The target is a eukaryotic acireductone dioxygenase 4, with the sequence: MAHLVWMLGENGEEKSFENPNELLPLSRLEEIGVLYWHLDPKKSESEEELTKIRRERGYSYFDLTEICPDKLENYEEKLKSFYCEHIHADEEIRYCLEGSGYFDVRDKDDKWIRIWIKEGDMIILPAGIYHRFIVDSNNYIKLMRLFIGEPVWTAYNRPQEDHPVRQEYVKNVKGDTGFALAAH

The starting design is a minibinder of 90 residues: SSIKELMREALREARRRGLSYAQAAKALTEEKGFYGFALFLNAYKDGDAELRRAAKKMLEELKRDDRELYEKLKENVRFMRPPKQEDINM

Folding the sequences together gives this model.
């Protein structure tokens, strides 16, 4: 649905009813290398599709992570660290099994796009994309996190323009690469 | 509610229905899809003594009664690990 993705204001703010955020089609995520599926976690068809994705992309690791006050130690400090804009050296694969939350990502013009991930939404953020996570009013999300092999969860806070993975990401976004952008 | 509480409720419901452990596992995964797999995996890997015992009995009975589901659950057990607090990054 078009209500899952929107532009934030210049300083990352939600806009008011009188000045609403610009809603975006999911296809805008393809331009910046972000992949998306909707997989109802309660349907066998979704389990089959997830298995196919894991096989094709090599995701041999997964865990189940709950982000809420009574499950995450040092909750407020952790939330602050999630909100610090950063990259990872590997792609970030998150599948929401319950609850909801926001993943903010930088577009080509260094503007914030907010992605609202709810139950059944699966997202892959490419390695090197600047992003952050924020809880929504539900203050709860249960995620499946996937990885190729043994995970390395290190976050590298912006600025990271000298990081090789960041440089490769920027090259891919600007060039004719493996992202879903169509050549004309 | 918590993953462990949801699994306990699923076990109580299976008991009220008179299901075997294999039948309970089948109901959990068929009626709740991948979410049921997640509840089973958490019970097996990170459950208390009651939940771990129930999950093991599910595997034992499935090995005899539904080999395909047994192999699917067993395979996912190998790949799933409970995260450490220090490893929770977004």
């Amino acid at each position: 649905m078009a209500h899952l993705v929107w532009m934030l204001g210049e300083n990352g703010e939600e806009k008011s009813f009188e000045n609403p955020n610009e809603l975006l089609p999911l296809s805008r995520l393809e331009e910046i290398g972000v992949l998306y599926w909707h997989l109802d976690p309660k349907k066998s068809e979704s389990e089959e599709e997830l298995t196919k994705i894991r096989r094709e992309r090599g995701y041999s690791y997964f865990d189940l992570t709950e982000i809420c006050p009574d499950k995450l130690e040092n909750y407020e400090e952790k939330l602050k660290s999630f909100y610090c804009e950063h990259i990872h050296a590997d792609e970030e694969i998150r599948y929401c099994l319950e609850g909801s939350g926001y993943f903010d990502v930088r577009d080509k013009d260094d503007k914030w796009i907010r992605i609202w991930i709810k139950e059944g939404d699966m997202i892959i953020l490419p390695a090197g994309i600047y992003h952050r996570f924020i809880v929504d009013s539900n203050n709860y999300i249960k995620l499946m996190r996937l990885f190729i092999g043994e995970p390395v969860w290190t976050a590298y806070n912006r600025p990271q323009e000298d990081h090789p993975v960041r440089q490769e990401y920027v090259k891919n976004v600007k060039g004719d690469t493996g992202f879903a952008l169509a050549a004309h | 509610s918590s993953i462990k509480e949801l699994m306990r409720e699923a076990l109580r419901e299976a008991r009220r229905r008179g299901l075997s452990y294999a039948q309970a596992a089948k109901a959990l995964t068929e009626e709740k899809g991948f979410y049921g797999f997640a509840l089973f995996l958490n019970a097996y890997k990170d459950g208390d003594a009651e939940l771990r015992r129930a999950a093991k009995k599910m595997l034992e009975e499935l090995k005899r009664d539904d080999r395909e589901l047994y192999e699917k659950l067993k395979e996912n057990v190998r790949f799933m690990r409970p995260p450490k607090q220090e490893d929770i990054n977004m």

The site centers on a target strand running from Ser60 to Ile67. Binder helices 3 and 5 lie against this strand and against the target helix bearing Glu47, Leu50 and Arg54, with helix 3 also reaching target Pro41. The binder's tail follows the strand and ends with Met90 among target Phe82, Phe103, Phe133 and Leu143. All structures described here, and all gains, losses and neutral effects, are computed rather than measured. Each step mutates the working design, meaning the best design so far.

Step 1 combines K72Y and D87E. Binder Lys72, in helix 5, forms a salt bridge with target Glu47, while binder Asp87, in the tail, rests on target Trp153 and hydrogen-bonds through its backbone to target Arg145. If the binder undergoes both mutations, its complex with the target is predicted to form less readily. The variant has no reliable modelled pose. Losing a charge pair is a plausible cost, but the two mutations cannot be judged separately, and neither is kept.

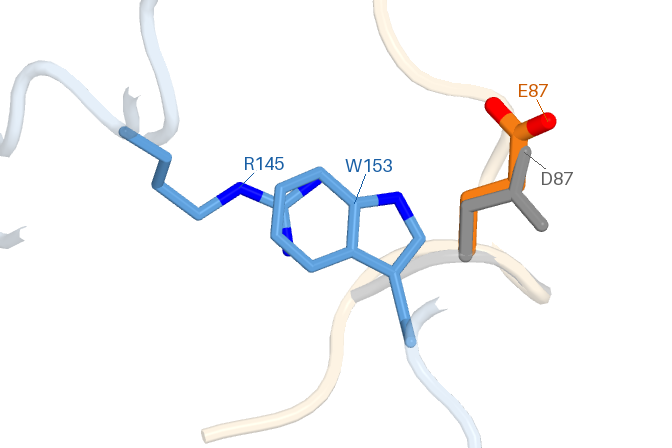
D87E is shown near target Arg145 and Trp153, with the old side chain gray, the new one orange and target residues blue. The close-ups each come from a single predicted structure, whose polar contacts are dashed; the text goes by what most predictions agree on, which may be fewer bonds.

Step 2 is M80N. Binder Met80 sits just past helix 5 and lies against target Phe62. Carrying M80N, the binder forms an interaction expected to be weaker than that of the working design. Its placement is uncertain, but a short, polar amide is probably a poor substitute for methionine against an aromatic ring. The starting design stays in place.

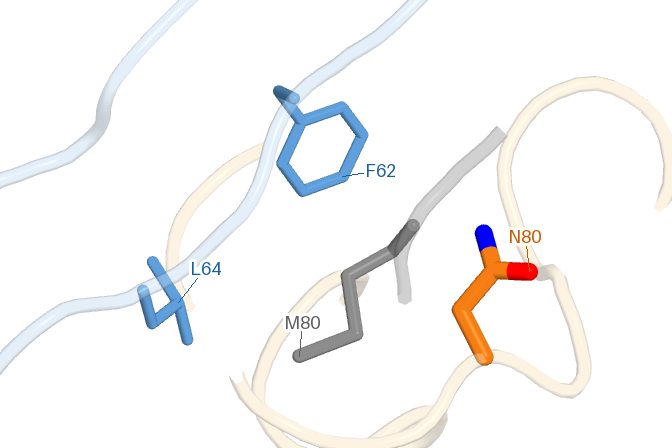
M80N is laid onto the earlier design's pose, beside target Phe62 and Leu64.

Step 3 pairs K72Y with P83Y. Binder Lys72 is the partner of target Glu47, and Pro83, in the binder's tail, touches target Asp63. Adding these mutations should, by prediction, make binding weaker. No dependable structure emerges. The lost positive charge or a looser tail without proline could each be responsible, and both mutations are dropped.

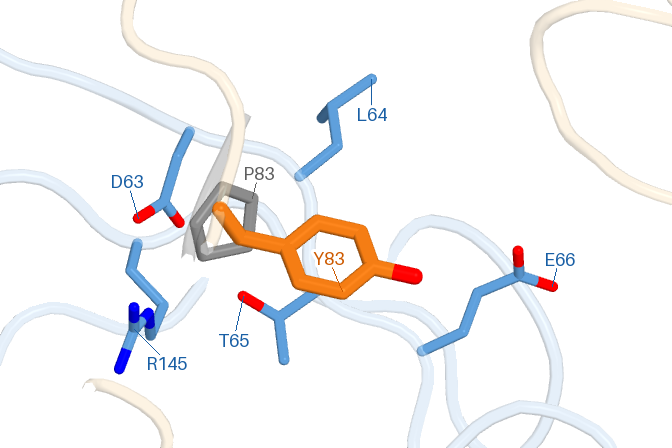
P83Y is shown with target Asp63, Leu64, Thr65, Glu66 and Arg145.

Step 4 is M80Y, replacing the binder methionine that contacts target Phe62. Predicted binding by the M80Y variant surpasses that of the working design. Tyr80 keeps the contact with target Phe62 and extends along the strand to Asp63 and Leu64. Elsewhere, binder Glu75 gains a salt bridge to target Arg55, while binder Tyr35 loses its contact with target Leu97 and its hydrogen bond to target Lys142. Taken with the asparagine result, this suggests that the strand rewards a large side chain able to cover more of it. M80Y joins the working design.

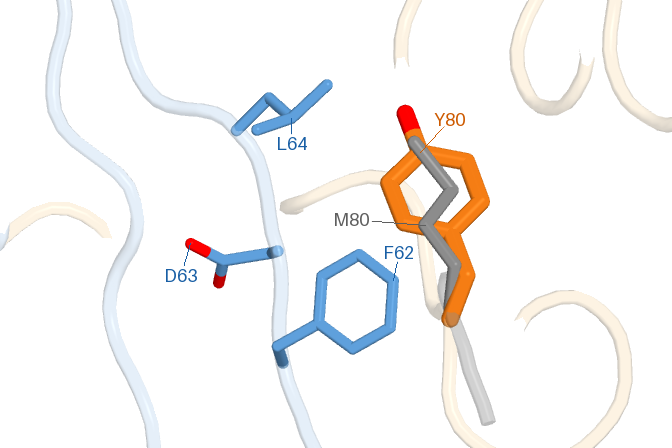
M80Y is shown with target Phe62, Asp63 and Leu64.

Step 5 is K72F, a lone change to the binder lysine that pairs with target Glu47. The variant's affinity is estimated to be lower than that of the working design. The new ring cannot be located with confidence. An aromatic group probably suits this acidic neighbor less well than a flexible cation does, which also fits the two variants that contain K72Y. Lys72 remains.

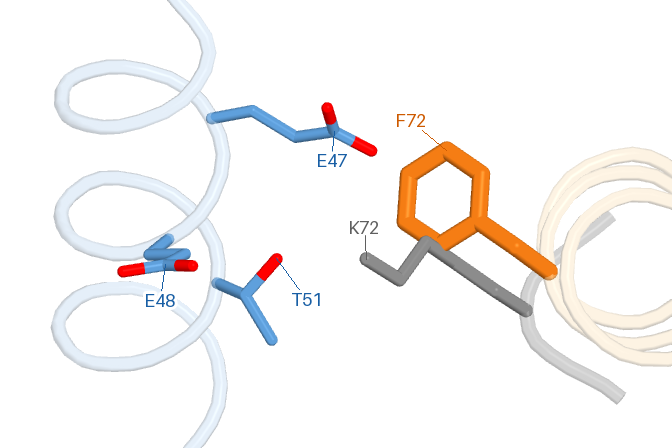
K72F is shown near target Glu47, Glu48 and Thr51.

Step 6 is N89Y, near the end of the tail. Binder Asn89 hydrogen-bonds to the backbone of target Trp153, and its own backbone bonds to target Arg145. If the binder undergoes N89Y, the complex is predicted to form about as readily as before. Tyr89 retains the Arg145 bond, gives up the other, and lies across target Trp153, Thr154 and Ala155. The added packing seems to offset the lost hydrogen bond, and the working design keeps Asn89.

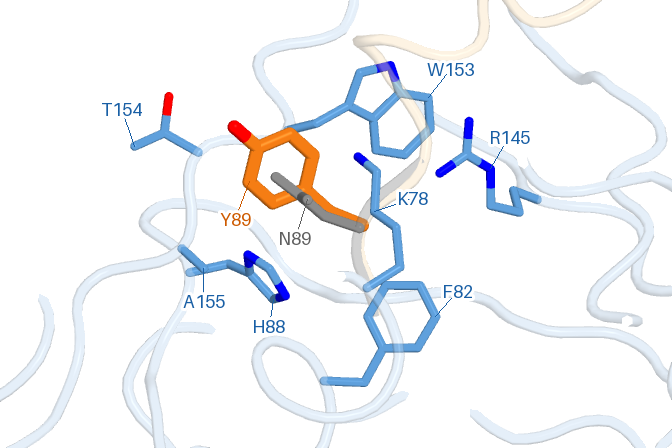
N89Y is shown among target residues including Arg145, Trp153, Thr154 and Ala155.

Step 7 combines A38D and R81I. Binder Ala38, in helix 3, just grazes target Leu64. Binder Arg81 rests on target Tyr61 and shares a backbone hydrogen bond with target Phe62. Carrying both mutations, the binder forms an interaction predicted to be far weaker than that of the working design. There is no trustworthy pose to inspect. Aspartate may bury a charge beside a leucine, and branched isoleucine may fit poorly along the strand, but their shares of the loss are unknown. Neither is retained.

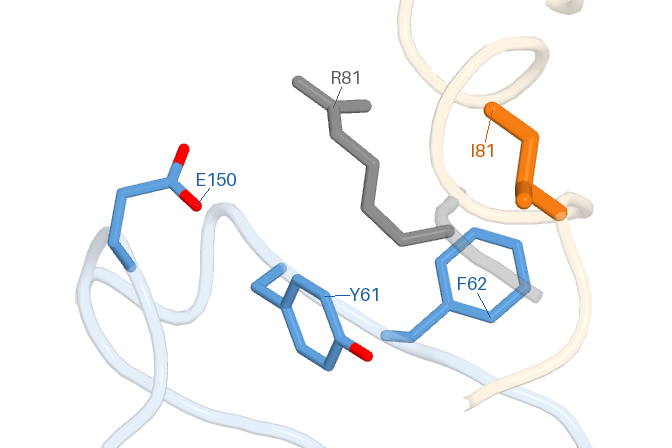
R81I is shown with target Tyr61, Phe62 and Glu150.

Step 8 is N89M, at the binder asparagine that bonds to target Arg145 and Trp153. Adding N89M is expected to leave binding about the same. Met89 preserves the backbone bond to Arg145 and leans on Trp153 in place of hydrogen-bonding to it. Three quite different side chains fare alike here, so the backbone may be what matters most. Asn89 stays.

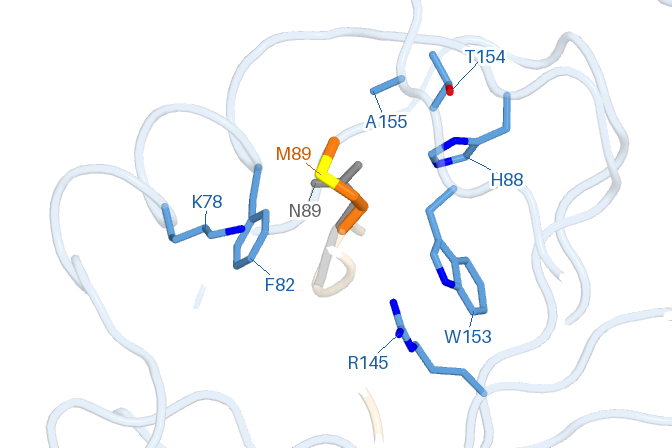
N89M is shown with nearby target residues including Phe82, Arg145 and Trp153.

Step 9 is M90F. The binder's terminal methionine nestles among target Phe82, Phe103, Phe133 and Leu143, with a backbone hydrogen bond to target His131. Computed binding by the M90F variant resembles that of the working design. Phe90 meets the same hydrophobic group plus target Ile67, and its backbone bonds instead to target His86 and His88. The pocket appears to accept either large nonpolar side chain. The working design keeps Met90.

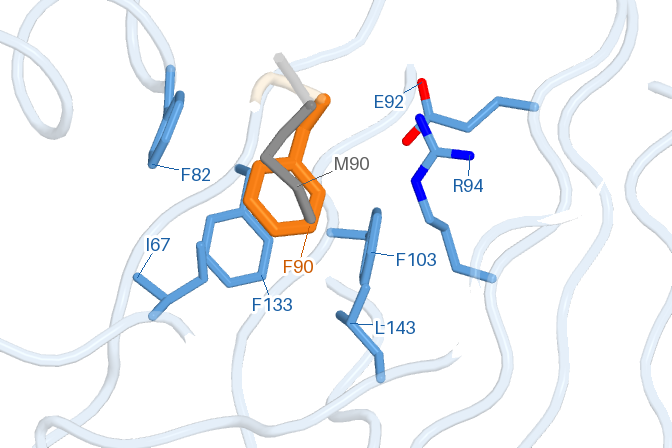
M90F is shown among target residues including Ile67, Phe82, Phe103, Phe133 and Leu143.

Step 10 is F79W, in helix 5. Binder Phe79 contacts target Ser60 and Phe62 and bonds to the latter backbone to backbone. The variant's affinity is estimated to be close to that of the working design. Trp79 keeps target Ser60 but exchanges Phe62 for Tyr61 and Gly149. Binder Tyr35, Ala38 and Pro83 gain packing, while binder Phe34 leaves target Leu97 and binder Glu75 loses its salt bridge. These changes probably cancel, and F79W is not carried forward.

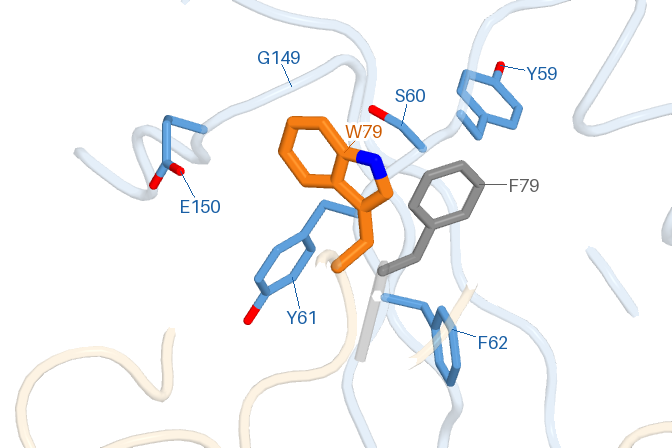
F79W is shown with target Tyr59 through Phe62, Gly149 and Glu150.

Step 11 is F34P, in helix 3. Binder Phe34 touches target Glu47, Leu50, Leu97 and Met144, and its backbone bonds to that of target Pro41. If the binder undergoes F34P, the complex is predicted to form far more readily. Pro34 lacks that hydrogen bond but fits against target Pro41, Ser46, Glu47, Leu50 and Tyr95. Binder Ile3 now meets target Leu64 and Glu66, and binder Tyr35 recovers its bond to target Lys142. Proline often disrupts helices, yet here its compact ring may match the recess between the target's loop and helix, letting other binder residues settle in. F34P enters the working design.

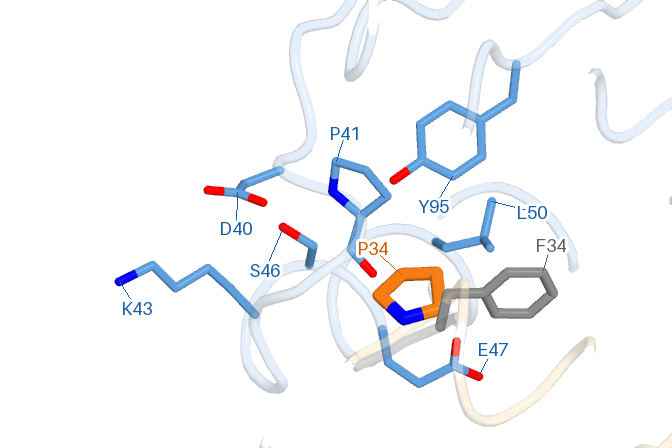
F34P is shown with target residues including Pro41, Ser46, Glu47, Leu50 and Tyr95.

Step 12 is P34T, replacing the binder proline that sits among target Pro41, Ser46, Glu47, Leu50 and Tyr95. Carrying P34T, the binder forms a modelled interaction weaker than that of the working design. Thr34 restores the backbone bond to Pro41 and still touches Pro41 and Tyr95, but loses the target helix. Small size alone seems insufficient, and proline's shape is probably worth more than the hydrogen bond. Pro34 is retained.

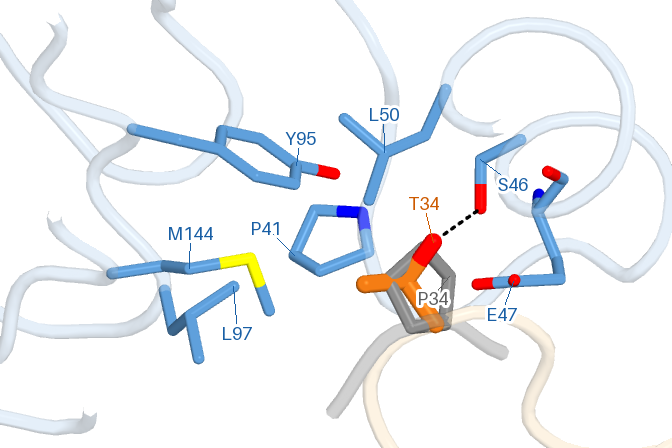
P34T is shown near target residues including Pro41, Ser46, Glu47 and Tyr95.

Step 13 combines N76Q and F79M, both in helix 5. Binder Asn76 only brushes target Glu47, Arg54 and Phe62, while binder Phe79 lies on target Ser60 and Phe62. Adding the pair is predicted to make binding tighter. Gln76 hydrogen-bonds to Glu47 and presses against Phe62, and Met79 preserves the phenylalanine's contacts, including the backbone bond. Glutamine's extra reach is an appealing explanation, although neither mutation is tested alone. Both pass into the working design.

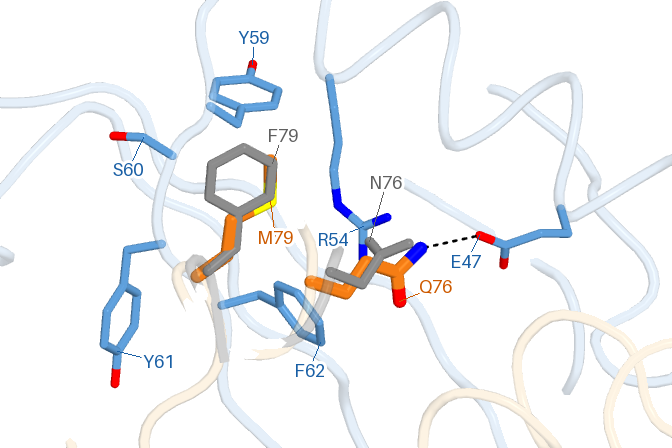
N76Q and F79M are shown with target Glu47, Arg54 and Tyr59 through Phe62.

Step 14 is L41A. Binder Leu41, in helix 3, packs against target Phe62. Predicted binding by the L41A variant surpasses that of the working design. Ala41 scarcely reaches Phe62, so the local contacts do not explain the gain. Farther away, binder Ser1 gains a backbone hydrogen bond to target Lys142, and binder Ile3 adds target Glu66 and Lys142. Binder Lys72 parts from target Glu47, so that salt bridge appears dispensable in this setting. Removing bulk may let the binder reseat itself around Phe62, which other binder residues already cover. L41A is kept.

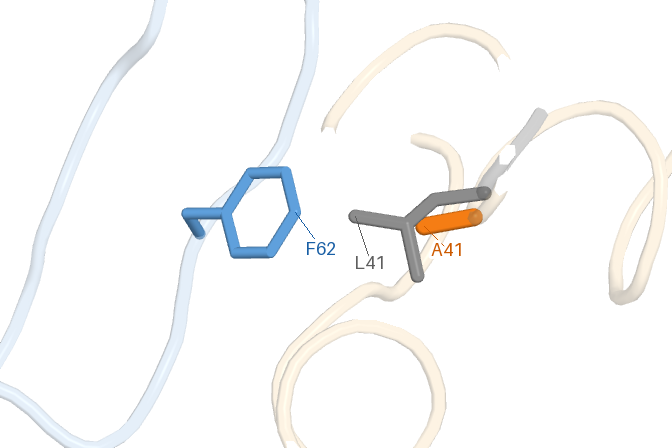
L41A is shown beside target Phe62.

Step 15 is P34Y. In the working design, binder Pro34 contacts target Pro41, Ser46, Glu47 and Tyr95. The variant's affinity is estimated to be lower than that of the working design. Tyr34 behaves much like the earlier phenylalanine, bonding to the backbone of target Pro41 and touching target Glu47, Leu50 and Met144. Binder Lys72 regains its salt bridge, but binder Ile3, Tyr35 and Gln76 lose interactions with target Glu66, Pro41 and Glu47, respectively. A bulky ring here probably shifts the binder away from its closer fit. Pro34 stays.

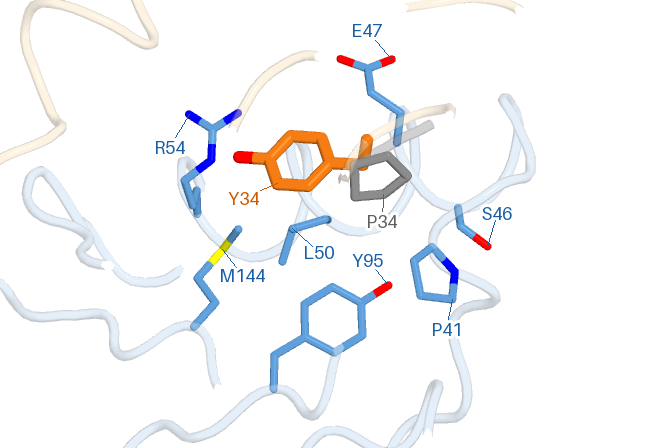
P34Y is shown with target residues including Pro41, Glu47, Leu50 and Met144.

The best design overall carries F34P, L41A, N76Q, F79M and M80Y. It is predicted to bind far better than the start, with a confidently modelled interface, and its sequence is: SSIKELMREALREARRRGLSYAQAAKALTEEKGPYGFALFANAYKDGDAELRRAAKKMLEELKRDDRELYEKLKEQVRMYRPPKQEDINM

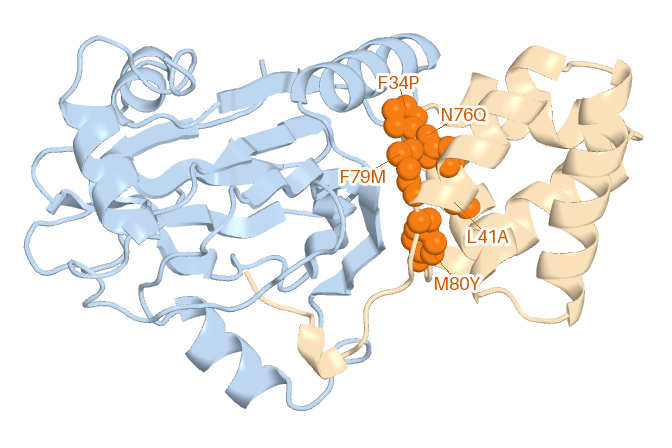
The whole final complex shows the target in pale blue and the binder in pale orange, with side chains that differ from the start as orange spheres.

Against this target, the predictions favor compact side chains at selected points on binder helix 3. Proline at position 34, beside target Pro41 and Ser46, does better than phenylalanine, tyrosine or threonine, and alanine at 41 does better than leucine. Around target Phe62, they favor a broad side chain such as tyrosine at binder position 80, along with Gln76 and Met79 as a pair. Binder Ile3 and Tyr35 supply packing near target Lys142, and Tyr35 adds hydrogen bonds, though neither position is varied.

The modelled tail holds on through backbone hydrogen bonds to target Lys78 and Arg145 and through a large nonpolar residue at binder position 90, where methionine and phenylalanine serve about equally. Binder position 89 tolerates asparagine, tyrosine or methionine. The predictions argue against an aromatic ring in place of binder Lys72, against a short polar residue at position 80, and strongly against combining aspartate at 38 with isoleucine at 81.